Antibody Fv design against a bacterial RNA polymerase sigma-70 factor

The starting design was an antibody Fv modelled against a largely helical stretch of a bacterial RNA polymerase sigma-70 factor, with both of its chains in contact. All structures and binding effects here were predicted by computation, and none was measured in a laboratory.

Target sequence: MNKQITFIDIVKRHRGILYKVITMYCTNDDDKKDLEQEILIQIWKSLSSYNDSYAITTWLYRISMNVAISHYRKTFKKKVTLYD

Starting design: VH: EVKLEESGGGLVQPGGSMKLSCAASGFPLGIMLVDWVRQSPEKGLEWVAEIDLQANGGATNYAESVKGRFTISRDDSRSVVYLQMNNLKPEDTGIYYCTGFGLAYWGQGTTLTVSS VL: DIVLTQSPASLAVSLGQRATISCRASESLLKNGNNQLNWFQQKAGQPPKFLIYAASKLFSGVPARFSGSGSGTDFSLIIHPVEEDDTAVYFCQQSATTPLTFGGGTKLEIK

The two are predicted to dock like this:
Amino acid sequence: MNKQITFIDIVKRHRGILYKVITMYCTNDDDKKDLEQEILIQIWKSLSSYNDSYAITTWLYRISMNVAISHYRKTFKKKVTLYD
Amino acid sequence: EVKLEESGGGLVQPGGSMKLSCAASGFPLGIMLVDWVRQSPEKGLEWVAEIDLQANGGATNYAESVKGRFTISRDDSRSVVYLQMNNLKPEDTGIYYCTGFGLAYWGQGTTLTVSS
Amino acid sequence: DIVLTQSPASLAVSLGQRATISCRASESLLKNGNNQLNWFQQKAGQPPKFLIYAASKLFSGVPARFSGSGSGTDFSLIIHPVEEDDTAVYFCQQSATTPLTFGGGTKLEIK
Repeated sequence: MNKQITFIDIVKRHRGILYKVITMYCTNDDDKKDLEQEILIQIWKSLSSYNDSYAITTWLYRISMNVAISHYRKTFKKKVTLYD
Repeated sequence: EVKLEESGGGLVQPGGSMKLSCAASGFPLGIMLVDWVRQSPEKGLEWVAEIDLQANGGATNYAESVKGRFTISRDDSRSVVYLQMNNLKPEDTGIYYCTGFGLAYWGQGTTLTVSS
Repeated sequence: DIVLTQSPASLAVSLGQRATISCRASESLLKNGNNQLNWFQQKAGQPPKFLIYAASKLFSGVPARFSGSGSGTDFSLIIHPVEEDDTAVYFCQQSATTPLTFGGGTKLEIK
């Protein structure tokens, strides 16, 4: 399997899932870019463990959500601290 | 969206040197396999060099016609790939493209002319 | 080195008709059940644009009127129906072994 072409083809075809998740958890553009990069890196790292037991869209959604929730909790902590 | 932007081309005399840069944006360069491909009217499209991910050891590979003269390198922290070209020959003349993800994405190209 | 031979060198096709471009490899491009053959489109003054990978898989964003077929050493790019925007040079390219190599190109014109 050509991991490079397969990765970018999957991401390009399903970028709407990533965008939807990103906008749930980020409001400013720089934070959105940071979260997007974290999601893309995790998808890349996880690609070799993907199997056909799940739909690709479900698998992408799970990864994106896990990364975004972790990112949001870090951002929320910083925001609360600044207002204290 | 992946964006690749080459720079550093120009006119150079035979035996001279030139360094090309490829700035990547829209994706982490660290997960991108990068190839240089050149194009000329005489030889068409010609693969030149590739550099693998740093996570895979950053292995390089070269076309026989440039081996020993060209060096590909990457700086993931700056999101740039370089092609150092030494001992240039007229047959190195062409448009040089930076490509990513196994030739899936191409920059606009930068022109190298090697002429007396 | 794997030589890719494209035919024809140029092709003129009427709007709405079928264009078929052939690519023959000097050795098999089949590796682990996958054909390592790609197709590209290049319009004047532009870089090549990625169309098809693994002989028959359409890259995201490429119109469905492009298709690829073949295995081993014989491959085809099919454009149906042909549109005005398809005027370009088309290249096959192999990734079965280094050095990566390209076909000589096929010029498609809409007559």

Numbering runs sequentially along each chain and follows no antibody scheme. Heavy-chain F27, P28, I31, L53, F101 and Y105 covered a mostly hydrophobic patch on two target helices, comprising F7, I8, V11, Q37, L40 and W44. The backbone of heavy-chain I31 and L33 hydrogen-bonded to target Q4. Light-chain F50, Y53 and L58 through S60 lay along target I5, I8, D9, K12 and R13.

Mutant 1. The swap was light-chain Q36E, and its predicted effect was a far tighter hold on the target. In CDR-L1, Q36 had made no steady contact, and E36 only grazed target N2, while heavy-chain I31 gained packing against target I41. The negative charge may suit the target's nearby amino terminus, but these contacts hardly explain so large a gain. This mutant became the current lead.

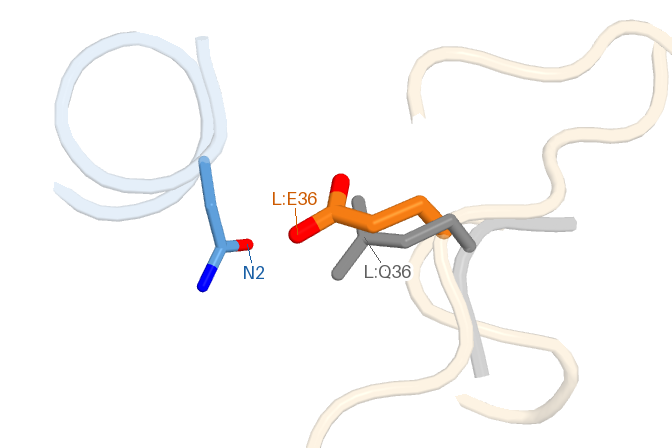
Light-chain Q36E near target N2, with the old side chain in gray, the new one in orange and the target in blue. In every panel, a dashed line is a polar contact in that particular model; some don't hold up in repeat predictions, and the text doesn't count them.

Mutant 2. For predicted binding, heavy-chain I31F was very harmful. In CDR-H1, I31 had nestled against target F7, L40, I41 and W44, its backbone bonded to Q4. The mutant could not be placed with confidence, so its contacts are unknown. The rigid ring was plausibly too large for the space between the helices, and I31 stayed.

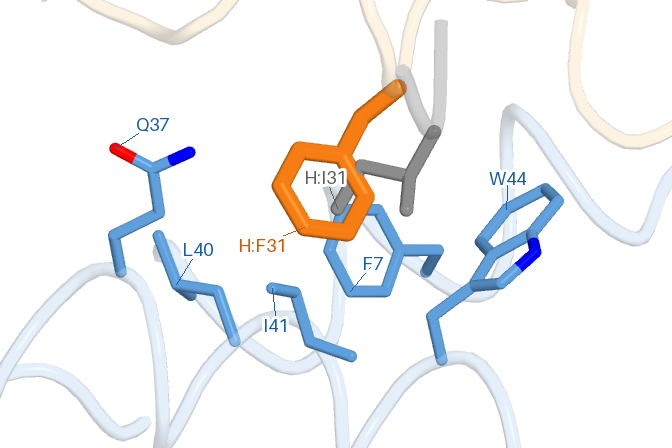
Heavy-chain I31F with target F7, Q37, L40, I41 and W44.

Mutant 3. The modelled interaction benefited from heavy-chain G102S. The CDR-H3 glycine had only brushed target M1, Q4 and I5, whereas serine hydrogen-bonded to N2 and packed against I5. A small polar side chain apparently made use of spare room at the start of the helix. The swap joined the current lead.

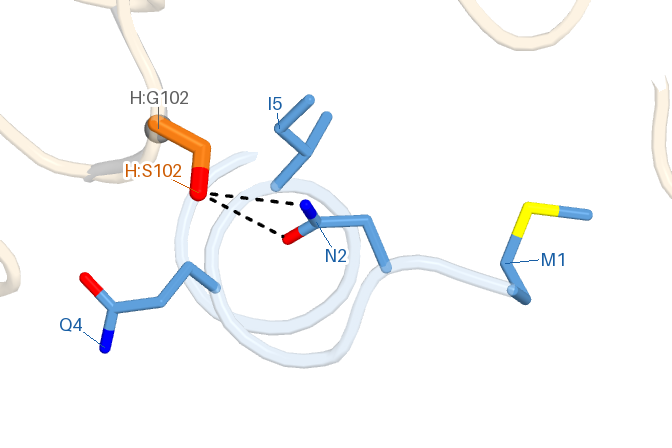
Heavy-chain G102S with target M1, N2, Q4 and I5.

Mutant 4. Weaker binding was computed for heavy-chain F101M. Methionine reached the same target residues from CDR-H3 as phenylalanine had: Q4, F7 and I8. However, heavy-chain V2 lost contact with target I8, and heavy-chain F27 with target V11. The flat, rigid ring probably supported the surrounding hydrophobic cluster better than a flexible chain could, and F101 was retained.

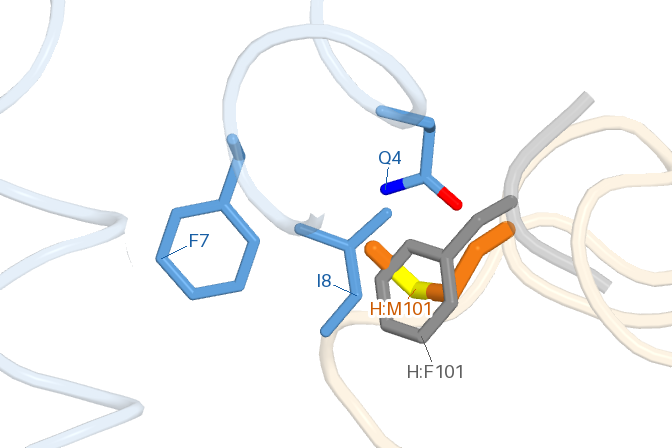
Heavy-chain F101M with target Q4, F7 and I8.

Mutant 5. Swapping in light-chain N34T left a predicted binder about as good as the current lead. Both small polar residues made only glancing contact with target M1 from CDR-L1, so there seemed to be little at stake. The swap was not kept.

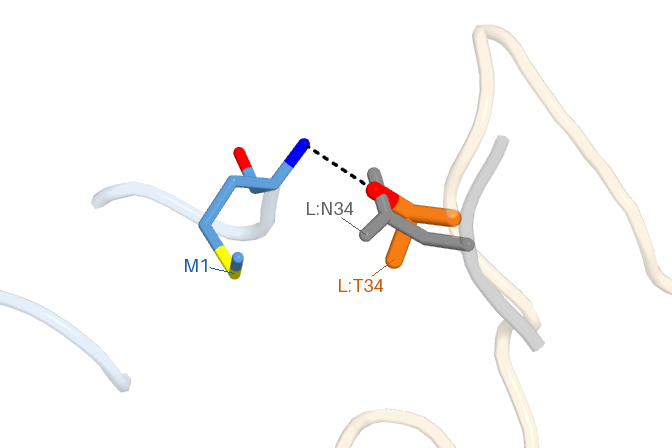
Light-chain N34T beside target M1.

Mutant 6. With light-chain Y53R, the predicted hold was far looser. This framework tyrosine had packed against target I5 and D9 and hydrogen-bonded to D9. Arginine kept the I5 contact and formed a salt bridge with D9, but no longer packed against it, and heavy-chain V2 lost target I8. Pairing the charges apparently could not replace the fit of the ring. Y53 stayed.

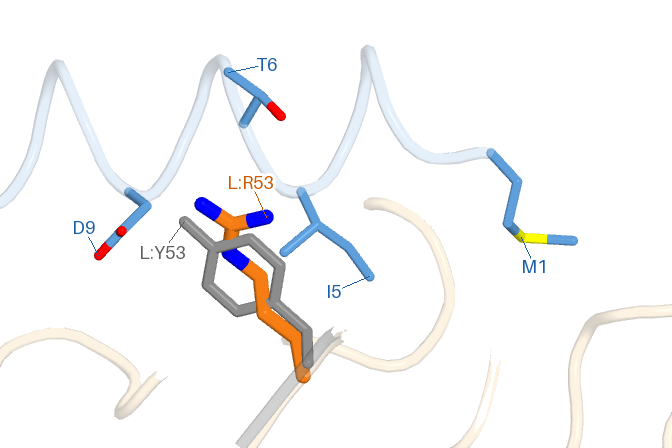
Light-chain Y53R with target M1, I5, T6 and D9.

Mutant 7. Light-chain L58Y was inconsequential for predicted binding. This CDR-L2 position hydrogen-bonded to target R13 through its backbone, which tyrosine did just as leucine had. The ring added no contact, and heavy-chain V2 lost target I8 at no evident cost. The current lead was unchanged.

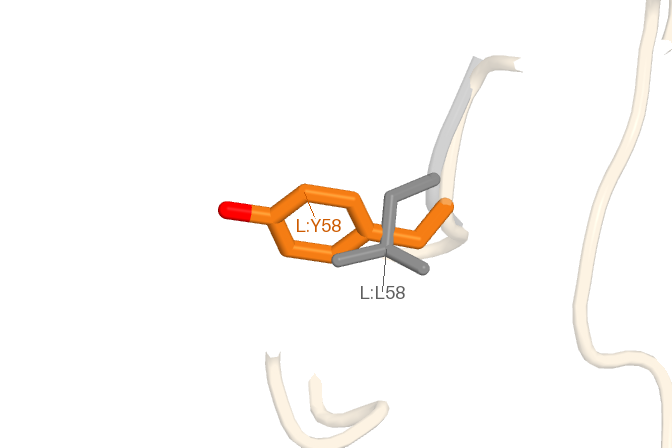
Light-chain L58Y, with no target residue close enough to be drawn.

Mutant 8. The computed interaction improved with heavy-chain A55E. Alanine in CDR-H2 had made no lasting contact, but the longer glutamate hydrogen-bonded to target W44. A carboxylate can accept a bond from the indole NH, which likely added a polar anchor at the edge of the hydrophobic patch. The current lead now carried this swap along with light-chain Q36E and heavy-chain G102S.

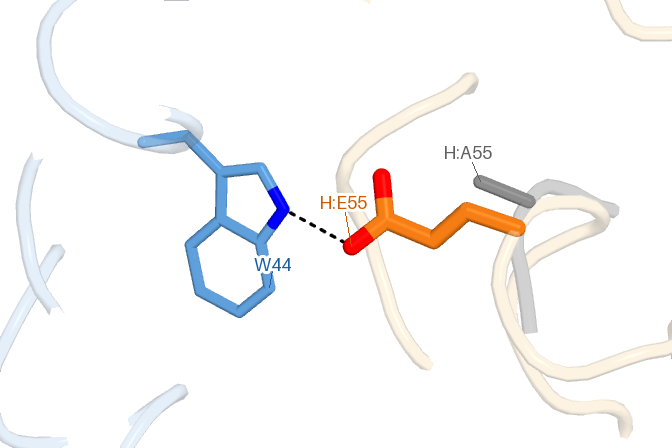
Heavy-chain A55E with target W44.

Mutant 9. Essentially unaltered binding was computed for heavy-chain G26A. Like the glycine, alanine merely skimmed target Q37 and L40 from CDR-H1. A salt bridge appeared between heavy-chain E1 and target K12 without a clear benefit, and the swap was dropped.

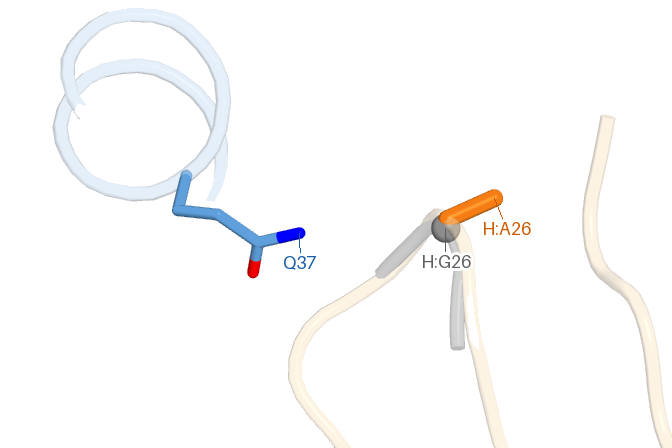
Heavy-chain G26A near target Q37.

Mutant 10. Swapping in light-chain L58V gave an equally good binder in the prediction. The shorter, branched valine preserved the backbone hydrogen bond to target R13, again suggesting that this side chain mattered little. The current lead kept L58.

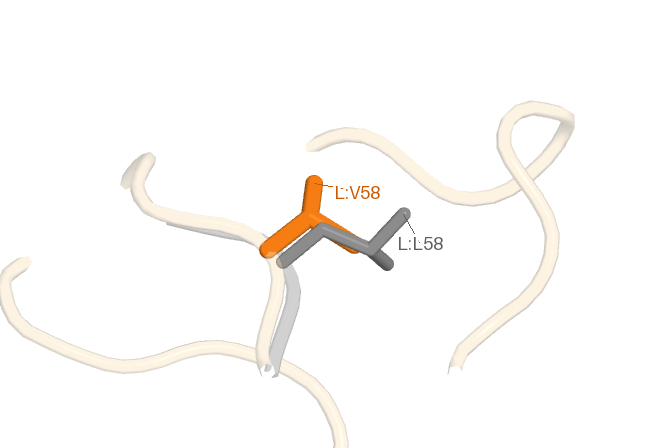
Light-chain L58V, with no target residue near enough to show.

Mutant 11. Heavy-chain I31A greatly loosened the modelled hold. Alanine kept the backbone bond to target Q4 and the contact with W44, but lost isoleucine's packing against F7 and L40. Taken with the phenylalanine result, this suggested a pocket that needed filling but had little room to spare. I31 was retained.

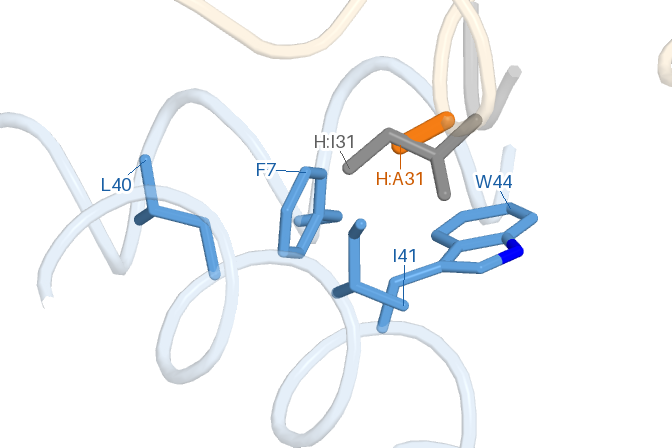
Heavy-chain I31A with target F7, L40, I41 and W44.

Mutant 12. For predicted binding, heavy-chain G26R made no real difference. Despite its length and charge, arginine had the same faint contact with target Q37 and L40 as glycine, and presumably extended into solvent. It was not carried forward.

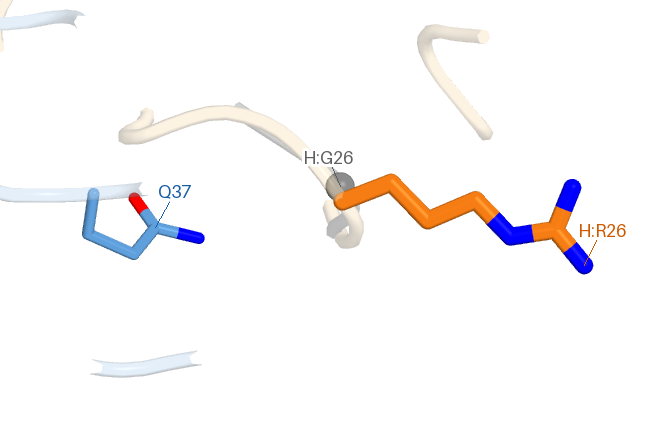
Heavy-chain G26R near target Q37.

Mutant 13. The modelled interaction was essentially unaffected by light-chain S60T. In CDR-L2, serine had bonded to target D9 and K12 through its backbone and packed against K12 and R13. Threonine kept all of this and added hydrogen bonds to D9 and R13. Exposed bonds like these may gain little over bonds to water, and S60 stayed.

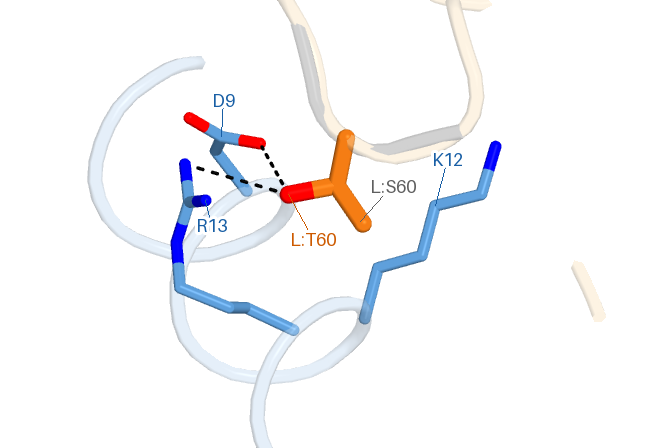
Light-chain S60T with target D9, K12 and R13.

Mutant 14. Light-chain N34T was tried again, now with heavy-chain E55 present, and binding was computed to be about the same. In the current lead, N34 packed against target M1, whereas threonine only grazed it. That contact at the target's tip seemed to be worth little, and the swap was again left out.

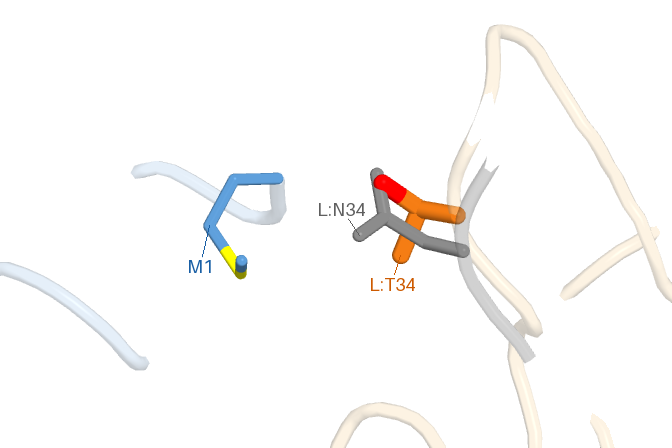
Light-chain N34T next to target M1.

Mutant 15. Swapping in light-chain L58G left predicted binding much as it was. Even with no side chain, the backbone bond to target R13 survived, strong support for the idea that this position acted through its main chain. The current lead stood.

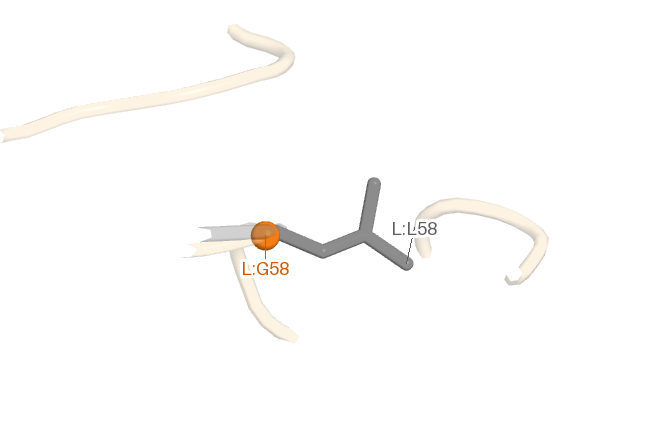
Light-chain L58G, with no target residue within drawing range.

Mutant 16. With light-chain N34S, the predicted hold was neither tighter nor looser. Serine, like threonine, reduced asparagine's packing against target M1 to a light touch, perhaps cheaply because a terminal residue tends to be mobile. N34 stayed.

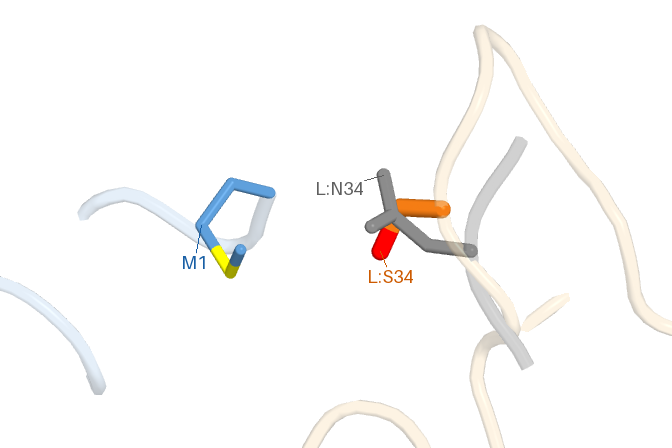
Light-chain N34S beside target M1.

Mutant 17. Heavy-chain L33V was inconsequential for computed binding. Valine in CDR-H1 reproduced both leucine's backbone hydrogen bond to target Q4 and its packing there, so the smaller aliphatic residue appeared sufficient. Light-chain N34 lost its packing against target M1. The swap was not adopted.

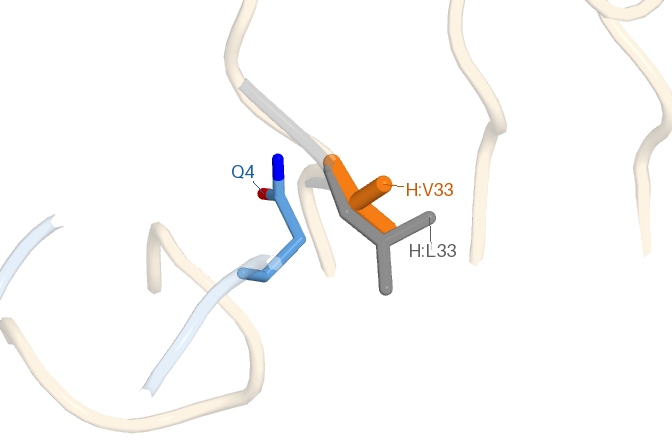
Heavy-chain L33V with target Q4.

Mutant 18. The predicted interaction suffered with light-chain Y53D. Tyrosine had packed against target M1, I5 and D9 and hydrogen-bonded to D9, while aspartate kept only I5. Light-chain N34 also lost its packing against target M1. Repulsion from D9 may have contributed, but since arginine had also fared badly, loss of the ring was the likelier common cause. Y53 was kept.

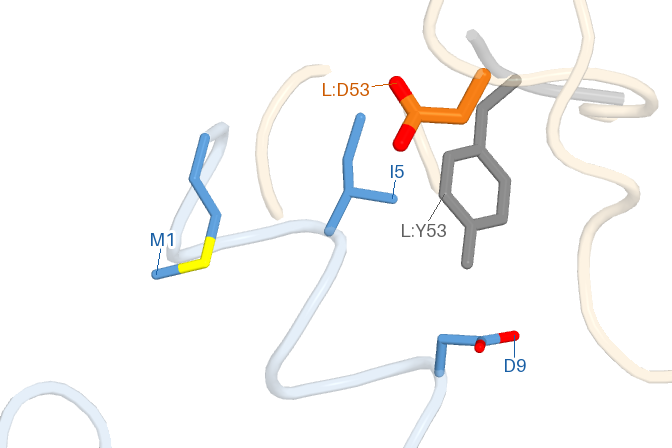
Light-chain Y53D with target M1, I5 and D9.

The best design overall was mutant 8, combining light-chain Q36E with heavy-chain G102S and A55E. It was predicted to bind far better than the starting design, with a confidently modelled interface.

Final design: VH: EVKLEESGGGLVQPGGSMKLSCAASGFPLGIMLVDWVRQSPEKGLEWVAEIDLQENGGATNYAESVKGRFTISRDDSRSVVYLQMNNLKPEDTGIYYCTGFSLAYWGQGTTLTVSS VL: DIVLTQSPASLAVSLGQRATISCRASESLLKNGNNELNWFQQKAGQPPKFLIYAASKLFSGVPARFSGSGSGTDFSLIIHPVEEDDTAVYFCQQSATTPLTFGGGTKLEIK

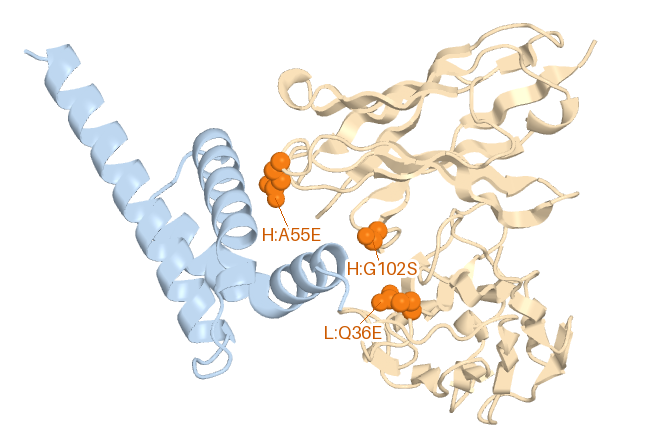
The whole final complex, with the target in pale blue, the binder in pale orange and the side chains that differ from the start as orange spheres.

The predictions favored closely fitted hydrophobic side chains over target F7, I8, L40 and W44, with a medium aliphatic residue at heavy-chain I31 and an aromatic ring at heavy-chain F101. On target I5 and D9, they favored the ring and hydroxyl of light-chain Y53. Heavy-chain F27 and light-chain F59 also made broad contact but were never varied.

Around that core, predicted gains came from polar residues at positions that had made little or no contact: serine at heavy-chain 102 for target N2, glutamate at heavy-chain 55 for target W44 and, for less clear reasons, glutamate at light-chain 36. Heavy-chain 26 and 33 and light-chain 34, 58 and 60 tolerated the swaps tried without improving. The changes to avoid, on these predictions, were a much larger or smaller residue at heavy-chain 31, a flexible chain in place of heavy-chain F101, and a charged residue in place of light-chain Y53, even one that formed a salt bridge.